Designing a nanobody against a cyclic nucleotide-binding domain-containing protein

The target is a cyclic nucleotide-binding domain-containing protein from Spirochaetota: MEKTLEYLKKIPLFSNFSEKELKSIASLVKEREYKKGDIIVKQGDEGVGLFIIKKGKVKVSKTIASGKILDIAVHSDGEYFGELSMLDNKPRTATVTALEDTTTLIMTYWEFKALLESKPEIALYILPVLVERFRETNEQLLELKNS

The starting nanobody, numbered sequentially along its chain, is: QVQLVESGGGLVQAGGSLRLSCAASGNVSSIYNMGWYRQTPGSQRELVATIYGSSWREAGNTNYVDSVKGRFTISGDNAKNTVYLQMSSLKPEDTAVYYCNLLQHIPFTDSSKQYWGQGTQVTVSS

Structure prediction before any mutation:
Amino acid sequence: MEKTLEYLKKIPLFSNFSEKELKSIASLVKEREYKKGDIIVKQGDEGVGLFIIKKGKVKVSKTIASGKILDIAVHSDGEYFGELSMLDNKPRTATVTALEDTTTLIMTYWEFKALLESKPEIALYILPVLVERFRETNEQLLELKNS
Amino acid sequence: QVQLVESGGGLVQAGGSLRLSCAASGNVSSIYNMGWYRQTPGSQRELVATIYGSSWREAGNTNYVDSVKGRFTISGDNAKNTVYLQMSSLKPEDTAVYYCNLLQHIPFTDSSKQYWGQGTQVTVSS
């Protein structure tokens, strides 16, 4: 519980949460272990949720239309992926594979949805973060379009 | 690309004070987590304190490891993407290399990226 809380306190999506709300999330988080080479989430599959790497290393890769596999990113201890999947459960846009034995913390879409249904005020803490990210992405897109 | 530049480390007597600074530059997102970690030889890096930064609001929520609560204060200047660690009542066990960290969202991969500074030495003499 308390160690899980430390990982959650760093997640930017949760920047407006109080310790009480973070404890509620921490009580729903599950721990999973993966061996080197395991596929944690697969492109096209159900999104599952938010994963926080407690220990280990993972590779993010994507198969594009030509069939080519692109290595997009590598993540390690303290990094996370799948915030949007936690919010909407949409299919994964990339595959995440363990590069070494890896332990993750998982907050699933279904558990998070149930939390929002019981405490809908949490949405008020998340909305400003999502709006700011959306505005930021729009500005980046305008910069690319005008370059 | 984010670069983190730490400053403010040094040698201080037990009971003394130091103030660390870390300035972030480059493509820093509008909402991010910054903080301080420390490491002694032969040990893993450990969390000391974190704070949320934002381009549209004042300093955000802070978090501390128990061993520094009441002695260390993390604060931020969001206009400069800079965080400070005010360290008071320093003890010899606070001796370590202190590293600045930034964790932010990466929208294209629905993931995050973590950045580290080079570290600054804090030595507390007895």
């Amino acid at each position: 519980m308390e160690k899980t809380l430390e990982y959650l306190k760093k997640i930017p999506l949760f920047s407006n949460f109080s310790e009480k709300e973070l404890k509620s999330i921490a009580s729903l988080v599950k721990e999973r272990e993966y061996k080197k080479g395991d596929i944690i989430v697969k492109q096209g599959d159900e999104g599952v949720g938010l994963f926080i790497i407690k220990k280990g290393k993972v590779k993010v890769s994507k198969t594009i239309a030509s069939g080519k596999i692109l290595d997009i990113a590598v993540h390690s201890d303290g990094e996370y992926f799948g915030e949007l999947s936690m919010l909407d459960n949409k299919p994964r846009t990339a595959t995440v594979t363990a590069l070494e034995d890896t332990t993750t913390l998982i907050m699933t879409y279904w558990e998070f949805k149930a939390l929002l249904e019981s405490k809908p005020e949490i949405a008020l803490y998340i909305l400003p973060v999502l709006v700011e990210r959306f505005r930021e992405t729009n500005e980046q897109l305008l910069e690319l379009k005008n370059s | 690309q984010v670069q983190l530049v730490e400053s403010g480390g040094g040698l201080v007597q037990a009971g003394g004070s130091l103030r660390l600074s870390c300035a972030a530059s480059g493509n820093v997102s509008s909402i991010y987590n910054m903080g301080w970690y420390r490491q002694t030889p032969g040990s893993q890096r450990e969390l000391v304190a974190t704070i949320y930064g934002s381009s549209w609001r004042e300093a955000g929520n802070t978090n501390y490891v128990d061993s520094v609560k009441g002695r260390f204060t993390i604060s931020g200047d969001n206009a400069k993407n800079t965080v400070y660690l005010q360290m008071s009542s320093l003890k010899p066990e606070d001796t370590a290399v202190y590293y600045c960290n930034l964790l932010q969202h990466i929208p294209f991969t629905d993931s995050s990226k973590q950045y580290w500074g080079q570290g600054t030495q804090v030595t507390v003499s007895s």

All structures and effects on binding are computed predictions, not measurements.

Should we expect p.Trp56Tyr, p.Glu58Pro and p.Leu103Phe to change binding? No, the prediction is about the same, so the starting design remains the reference. In the binder's CDR3, Phe103 keeps the leucine's contacts with target Lys10, Glu79 and Tyr80, and its broader ring also reaches Pro12 and Gly78. In CDR2, Tyr56 stays against target Glu132, trades Pro128 for Arg135 and hydrogen-bonds to Glu139, while position 58 remains uninvolved. Binder Asp110, however, loses hydrogen bonds to the target backbone, which may offset these gains.

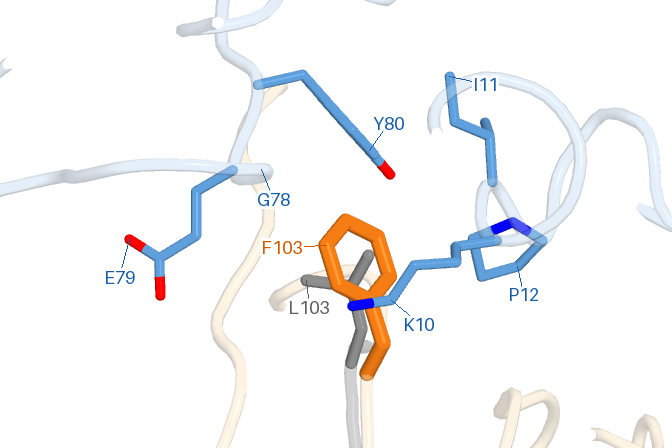
Binder p.Leu103Phe is shown with the old side chain in gray, the new one in orange, and target residues including Lys10, Pro12 and Tyr80 in blue. Only one of the repeated predictions is pictured each time, with dashes for its possible hydrogen bonds; the discussion ignores those that don't recur across predictions.

Is the variant with p.Ile31Val, p.Tyr52Arg and p.Arg57Ser a predicted downgrade from the reference? Yes, a downgrade. The binder's Tyr52, in CDR2, lies along target Lys10, Ile11 and Pro12 and hydrogen-bonds to the backbone of Lys9 and Ile11. Arginine gives this up for a different hold on Lys9, Ser15 and Phe17, perhaps because a flexible, charged chain fits poorly near lysines. Binder Ser57 loses the arginine's bonds to target Ser15 and Asn16, whereas Val31 in CDR1 keeps its contacts with Val129 and Glu132.

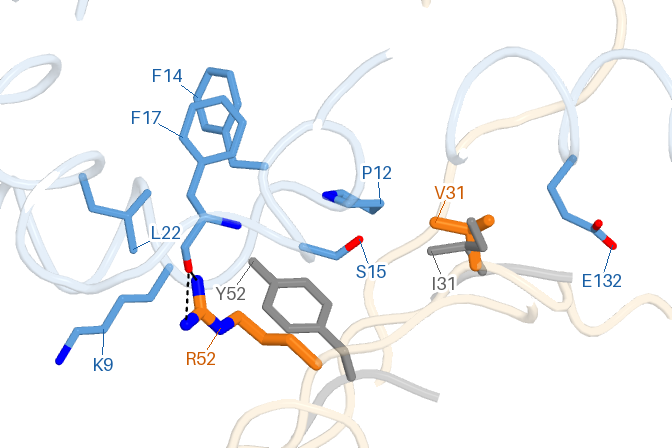
Binder p.Tyr52Arg and p.Ile31Val appear with target residues including Lys9, Ser15, Phe17 and Glu132.

Do p.Ser54His, p.Ser55Lys and p.Lys113Arg make a stronger binder in the prediction? Yes, stronger, and this becomes the reference. The binder's Ser55 only grazes target Glu132, but Lys55 forms a salt bridge with Glu139, a natural match for this acidic stretch. Binder His54 and Arg113 make only light contacts, near target Ser15 and His75 respectively. Elsewhere, binder Asn101 gains a hydrogen bond to target Lys10, and Asp110 pairs with Arg92. No single substitution can be given the credit.

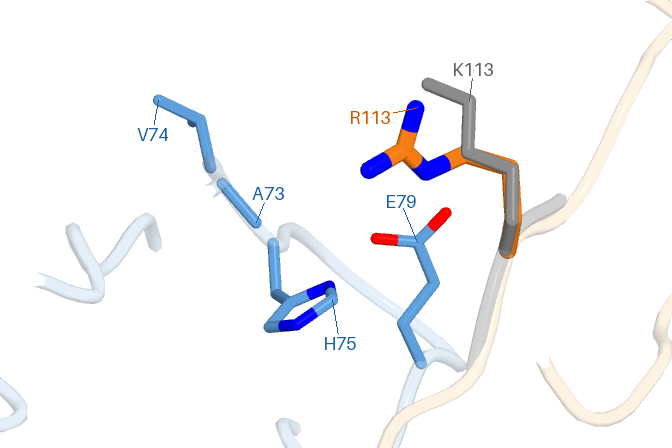
Binder p.Lys113Arg is drawn beside target Ala73, Val74, His75 and Glu79.

Would ordering p.Trp56Tyr with p.Leu103Phe be expected to give us a better binder? Yes, a better one, and both are carried forward. Binder Phe103 again extends the leucine's footprint to target Pro12 and Gly78, plausibly filling the space more fully. Position 56 only brushes target Glu132 with either ring, and the binder's Lys55 loses its bridge to Glu139. The pair made no difference in the first round, so either the accompanying proline or the different background may matter.

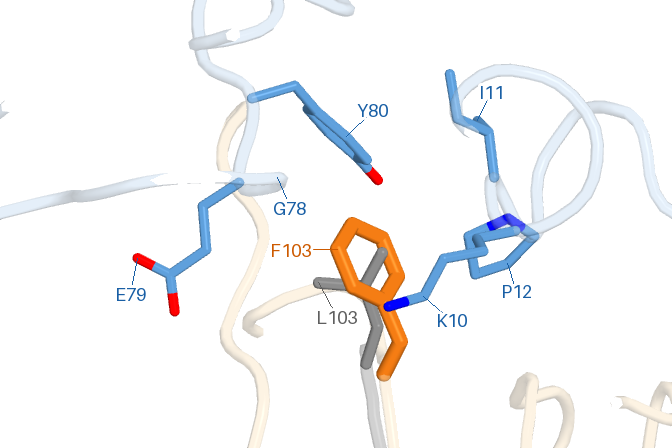
Binder p.Leu103Phe is shown among target Lys10, Pro12, Gly78, Glu79 and Tyr80.

Is the variant carrying p.Asn101His and p.Gln104Lys predicted to be worse at binding? Yes, far worse. In CDR3, the binder's Asn101 hydrogen-bonds to target Lys10 and Gln104 grazes Pro12, but neither replacement holds a lasting contact. The nanobody shifts, and its Ser30 loses hydrogen bonds to target Glu132 and Glu136. A bulkier ring and an added positive charge may be awkward so close to the target's lysine.

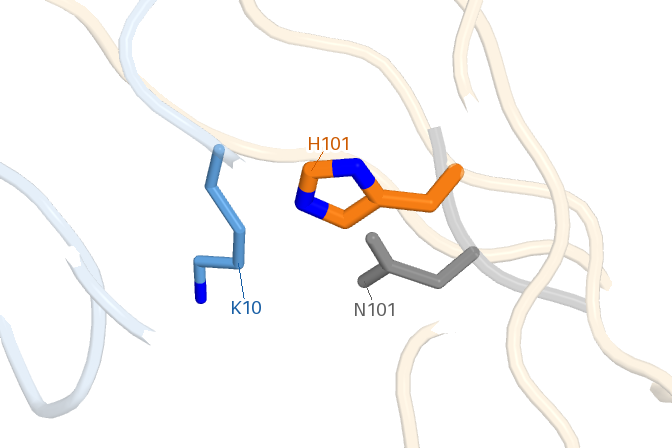
Binder p.Asn101His appears with target Lys10.

If you tried p.Ser30Lys, p.Asn33Gln and p.Phe108Ala, what would you anticipate? The prediction is a decline. In CDR1, binder Lys30 gains a salt bridge to target Glu139 but gives up the serine's side-chain hydrogen bonds to Glu132 and Glu136. Gln33 preserves the asparagine's contacts with target Lys9 and Lys10. In CDR3, Ala108 loses the phenylalanine's packing against target Thr137 and Gln140. The new charge pair apparently does not make up for the losses.

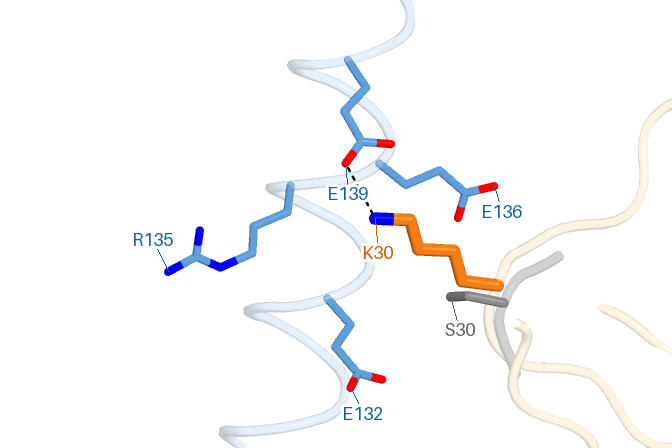
Binder p.Ser30Lys is drawn with target Glu132, Arg135, Glu136 and Glu139.

Should we expect p.Arg57Leu, p.Asp110Glu and p.Ser112Asn to leave binding intact? No, it is predicted to become far worse, with no reliable placement of the nanobody. In the reference, binder Arg57 forms a salt bridge with target Glu132, which leucine cannot make. Asp110 nestles against target Gly82, Glu83 and Leu84, while Ser112 hydrogen-bonds to His75 and the Tyr80 backbone. Such close CDR3 contacts may leave little room for longer side chains, though the variant offers no dependable contacts to check.

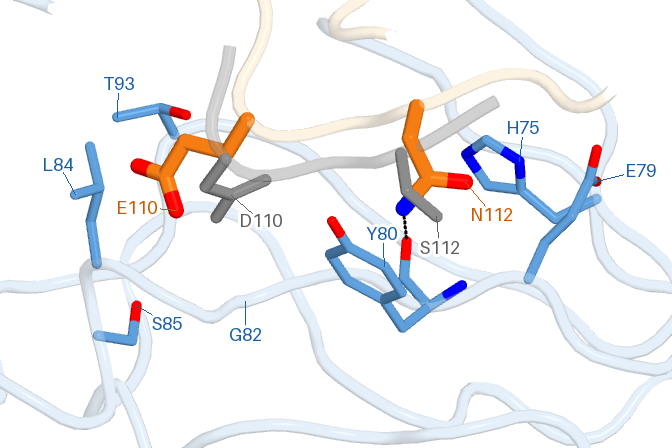
Binder p.Asp110Glu and p.Ser112Asn are shown near target residues including His75, Tyr80, Gly82 and Leu84.

Should the variant with p.Val28Ile, p.Gly53Leu and p.Thr109Ser be considered a downgrade? No, it is a predicted upgrade and becomes the reference. Binder position 28, in CDR1, only skims target Glu136 before and after, and positions 53 and 109 have no persistent target contact in either form. A few contacts elsewhere even disappear, including binder Asp110's bridge to target Arg92. The contacts do not explain the gain, and an effect on loop shape is only a guess.

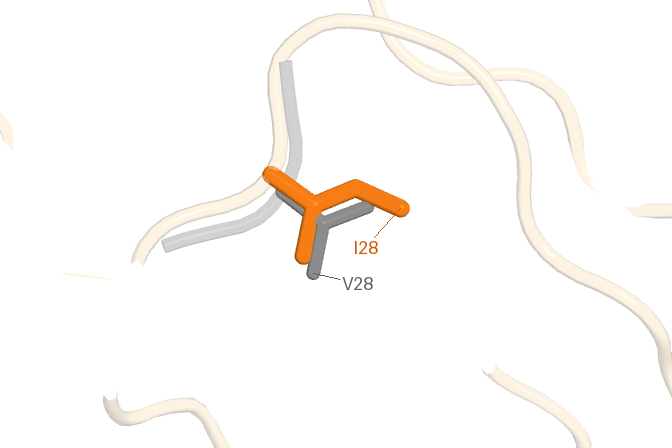
Binder p.Val28Ile is shown with no target residue close enough to draw.

Do p.Ser30Tyr and p.Tyr52Phe give a stronger binder in the model? No, an equivalent one, and the reference stands. Without a hydroxyl, binder Phe52 loses the hydrogen bonds to the backbone of target Lys9 and Ile11, but its ring covers Lys9 through Pro12 as well as Ser15. Binder Tyr30 likewise swaps hydrogen bonding with target Glu136 for packing against Arg135 and Glu136. This suggests that the ring at 52 matters more than its hydroxyl.

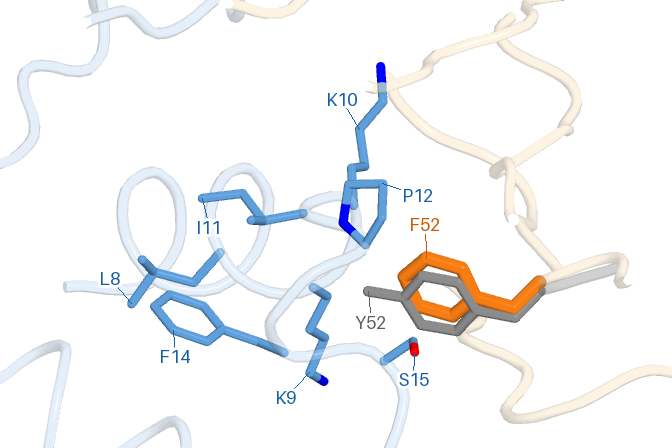
Binder p.Tyr52Phe appears with target residues including Lys9, Lys10, Ile11, Pro12 and Ser15.

Would ordering p.Ser29Glu, p.Tyr52Val and p.Ser111Asp be expected to give us a better binder? No, a far worse one, for which the model cannot settle on a bound arrangement. Valine removes the binder's ring from target Lys10, Ile11 and Ser15. Glu29 introduces a negative charge where serine grazed target Glu136, and Asp111 introduces another where serine fitted against His75 and Phe81. Any of these could contribute.

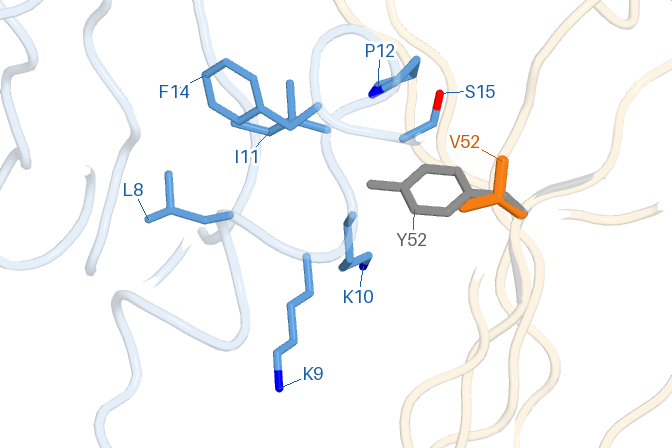
Binder p.Tyr52Val is laid onto the earlier design's pose, beside target residues including Lys10, Ile11 and Ser15.

Is the variant with p.Tyr52Phe, p.Asn101Asp and p.Ser111Thr predicted to bind worse? No, the two are comparable, and the reference is kept. Binder Phe52 again trades hydrogen bonds for broader packing, and Thr111 preserves the serine's contacts with target His75 and Phe81. Asp101 turns the hydrogen bond with target Lys10 into a salt bridge, but binder Tyr37 and Gln114 lose their bonds to that lysine. It may simply be changing partners.

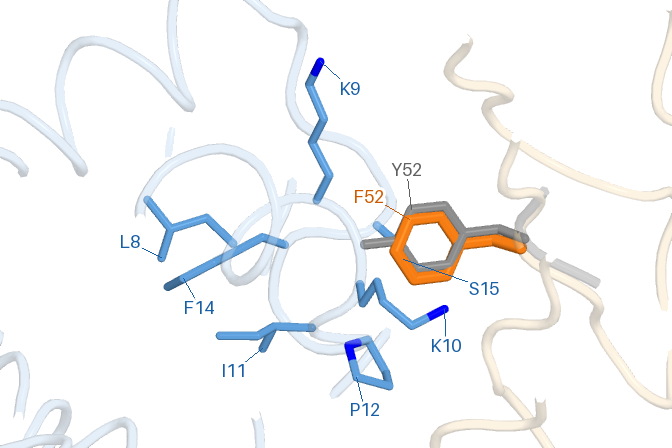
Binder p.Tyr52Phe is drawn along target Leu8 to Pro12, with Phe14 and Ser15.

What would you anticipate from p.His54Ser, p.Tyr56Trp and p.Arg113Lys, which restore starting residues? A decline in predicted binding. Binder Ser54 gains a hydrogen bond to target Glu132, Trp56 goes from tyrosine's light touch to lying against Glu132, Arg135 and Glu139, and position 113 stays peripheral. Meanwhile, binder Ser30 loses its hydrogen bonds to target Glu136, and Asn63 its bond to Lys9. The added CDR2 contacts may come at the expense of the fit elsewhere.

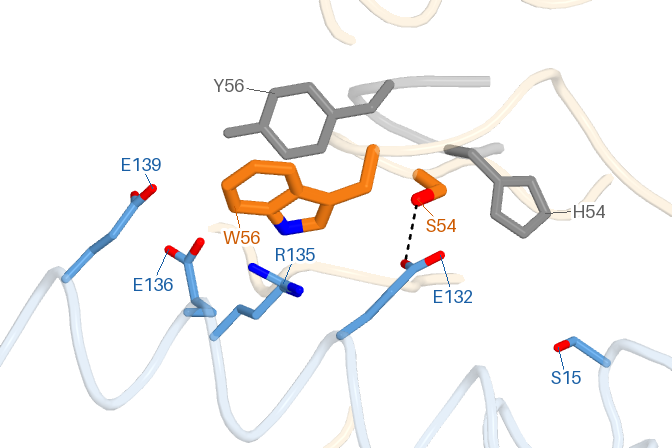
Binder p.Tyr56Trp and p.His54Ser appear with target Ser15, Glu132, Arg135, Glu136 and Glu139.

Should we expect p.Tyr56Arg, p.Asp110Leu and p.Ser111Asp to change binding? Yes, the prediction is much worse. Binder Leu110 keeps only the contact with target Leu84, losing the aspartate's hydrogen bonds along the backbone from Gly82 to Leu84. Those bonds seem to outweigh the aspartate's uncomfortable closeness to the like charge of target Glu83. Binder Arg56 gains a salt bridge to target Glu139. Asp111 keeps the serine's contacts, although a charge beside target Phe81 could still be costly.

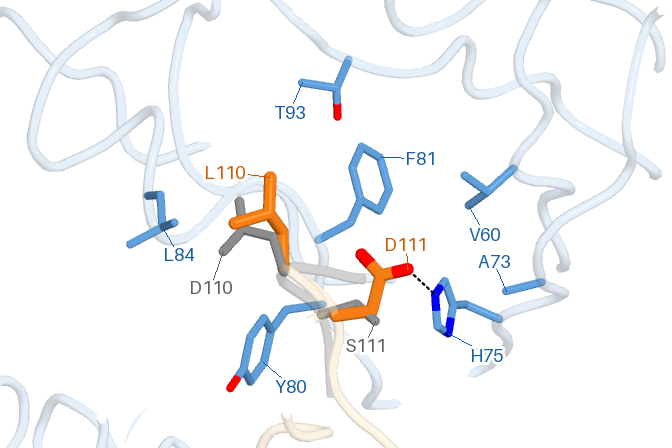
Binder p.Asp110Leu and p.Ser111Asp are shown with target residues including His75, Tyr80, Phe81 and Leu84.

Is the variant with p.Arg57Ser and p.Ser112Gly a predicted downgrade? Yes, a downgrade. Binder Ser57 cannot replace the arginine's salt bridge to target Glu132. Gly112 retains backbone pairing with target Tyr80, but loses the serine's side-chain bond and packing there, along with the bond to His75. Serine may be just large enough to hold this spot, although the two losses cannot be separated.

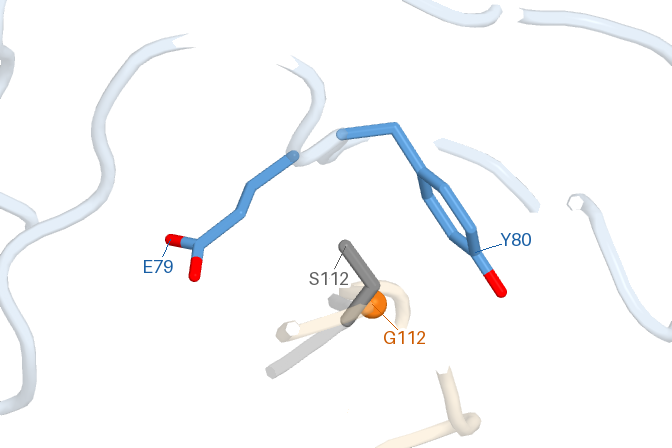
Binder p.Ser112Gly is drawn with target Glu79 and Tyr80.

Do p.Ile28Leu, p.Asn33Gly and p.Tyr56Ser yield a stronger binder in the prediction? No, a far weaker one. Binder Gly33 loses the asparagine's packing against target Lys10, while positions 28 and 56 still only brush Glu136 and Glu132 respectively. These modest changes hardly explain so large a drop, though glycine might also loosen CDR1.

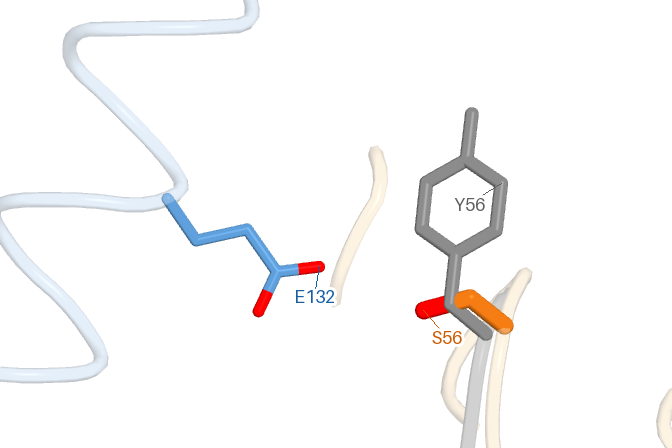
Binder p.Tyr56Ser appears beside target Glu132.

The best design overall, predicted to bind far better than the start and with a confidently modelled interface, carries p.Val28Ile, p.Gly53Leu, p.Ser54His, p.Ser55Lys, p.Trp56Tyr, p.Leu103Phe, p.Thr109Ser and p.Lys113Arg: QVQLVESGGGLVQAGGSLRLSCAASGNISSIYNMGWYRQTPGSQRELVATIYLHKYREAGNTNYVDSVKGRFTISGDNAKNTVYLQMSSLKPEDTAVYYCNLFQHIPFSDSSRQYWGQGTQVTVSS

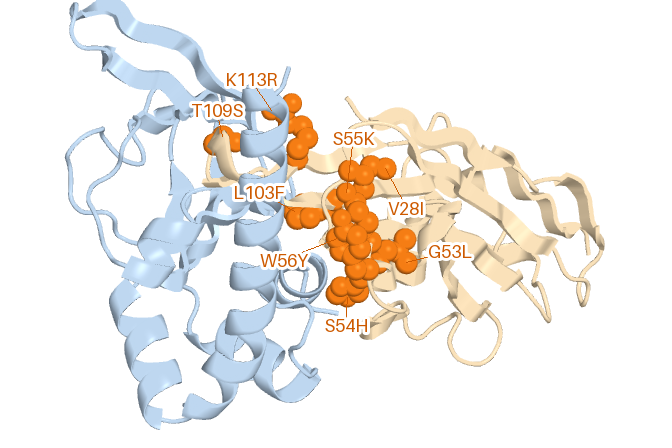
The final complex shows the target in pale blue, the binder in pale orange and the side chains that differ from the start as orange spheres.

The predictions favor a binder that surrounds target Lys10 with polar partners, including Asn33, Tyr37 and asparagine or aspartate at 101. Aromatic rings suit the same region, with tyrosine or phenylalanine at binder position 52 and phenylalanine at 103. Along target His75 and Tyr80 to Leu84, they favor short polar CDR3 residues: aspartate at 110, serine or threonine at 111 and serine at 112. Facing the acidic helix, they favor binder Arg57 and Lys55, which finally pair with target Glu132 and Glu136 respectively, alongside Ser30, although an extra salt bridge is no guarantee of improvement.

Because substitutions come in groups, the warnings are inferences too. The predictions argue against losing the ring at binder position 52 or the arginine at 57, stripping the side chain from 33 or 108, placing histidine at 101 with lysine at 104, putting aspartate at 111, and replacing Asp110 or Ser112.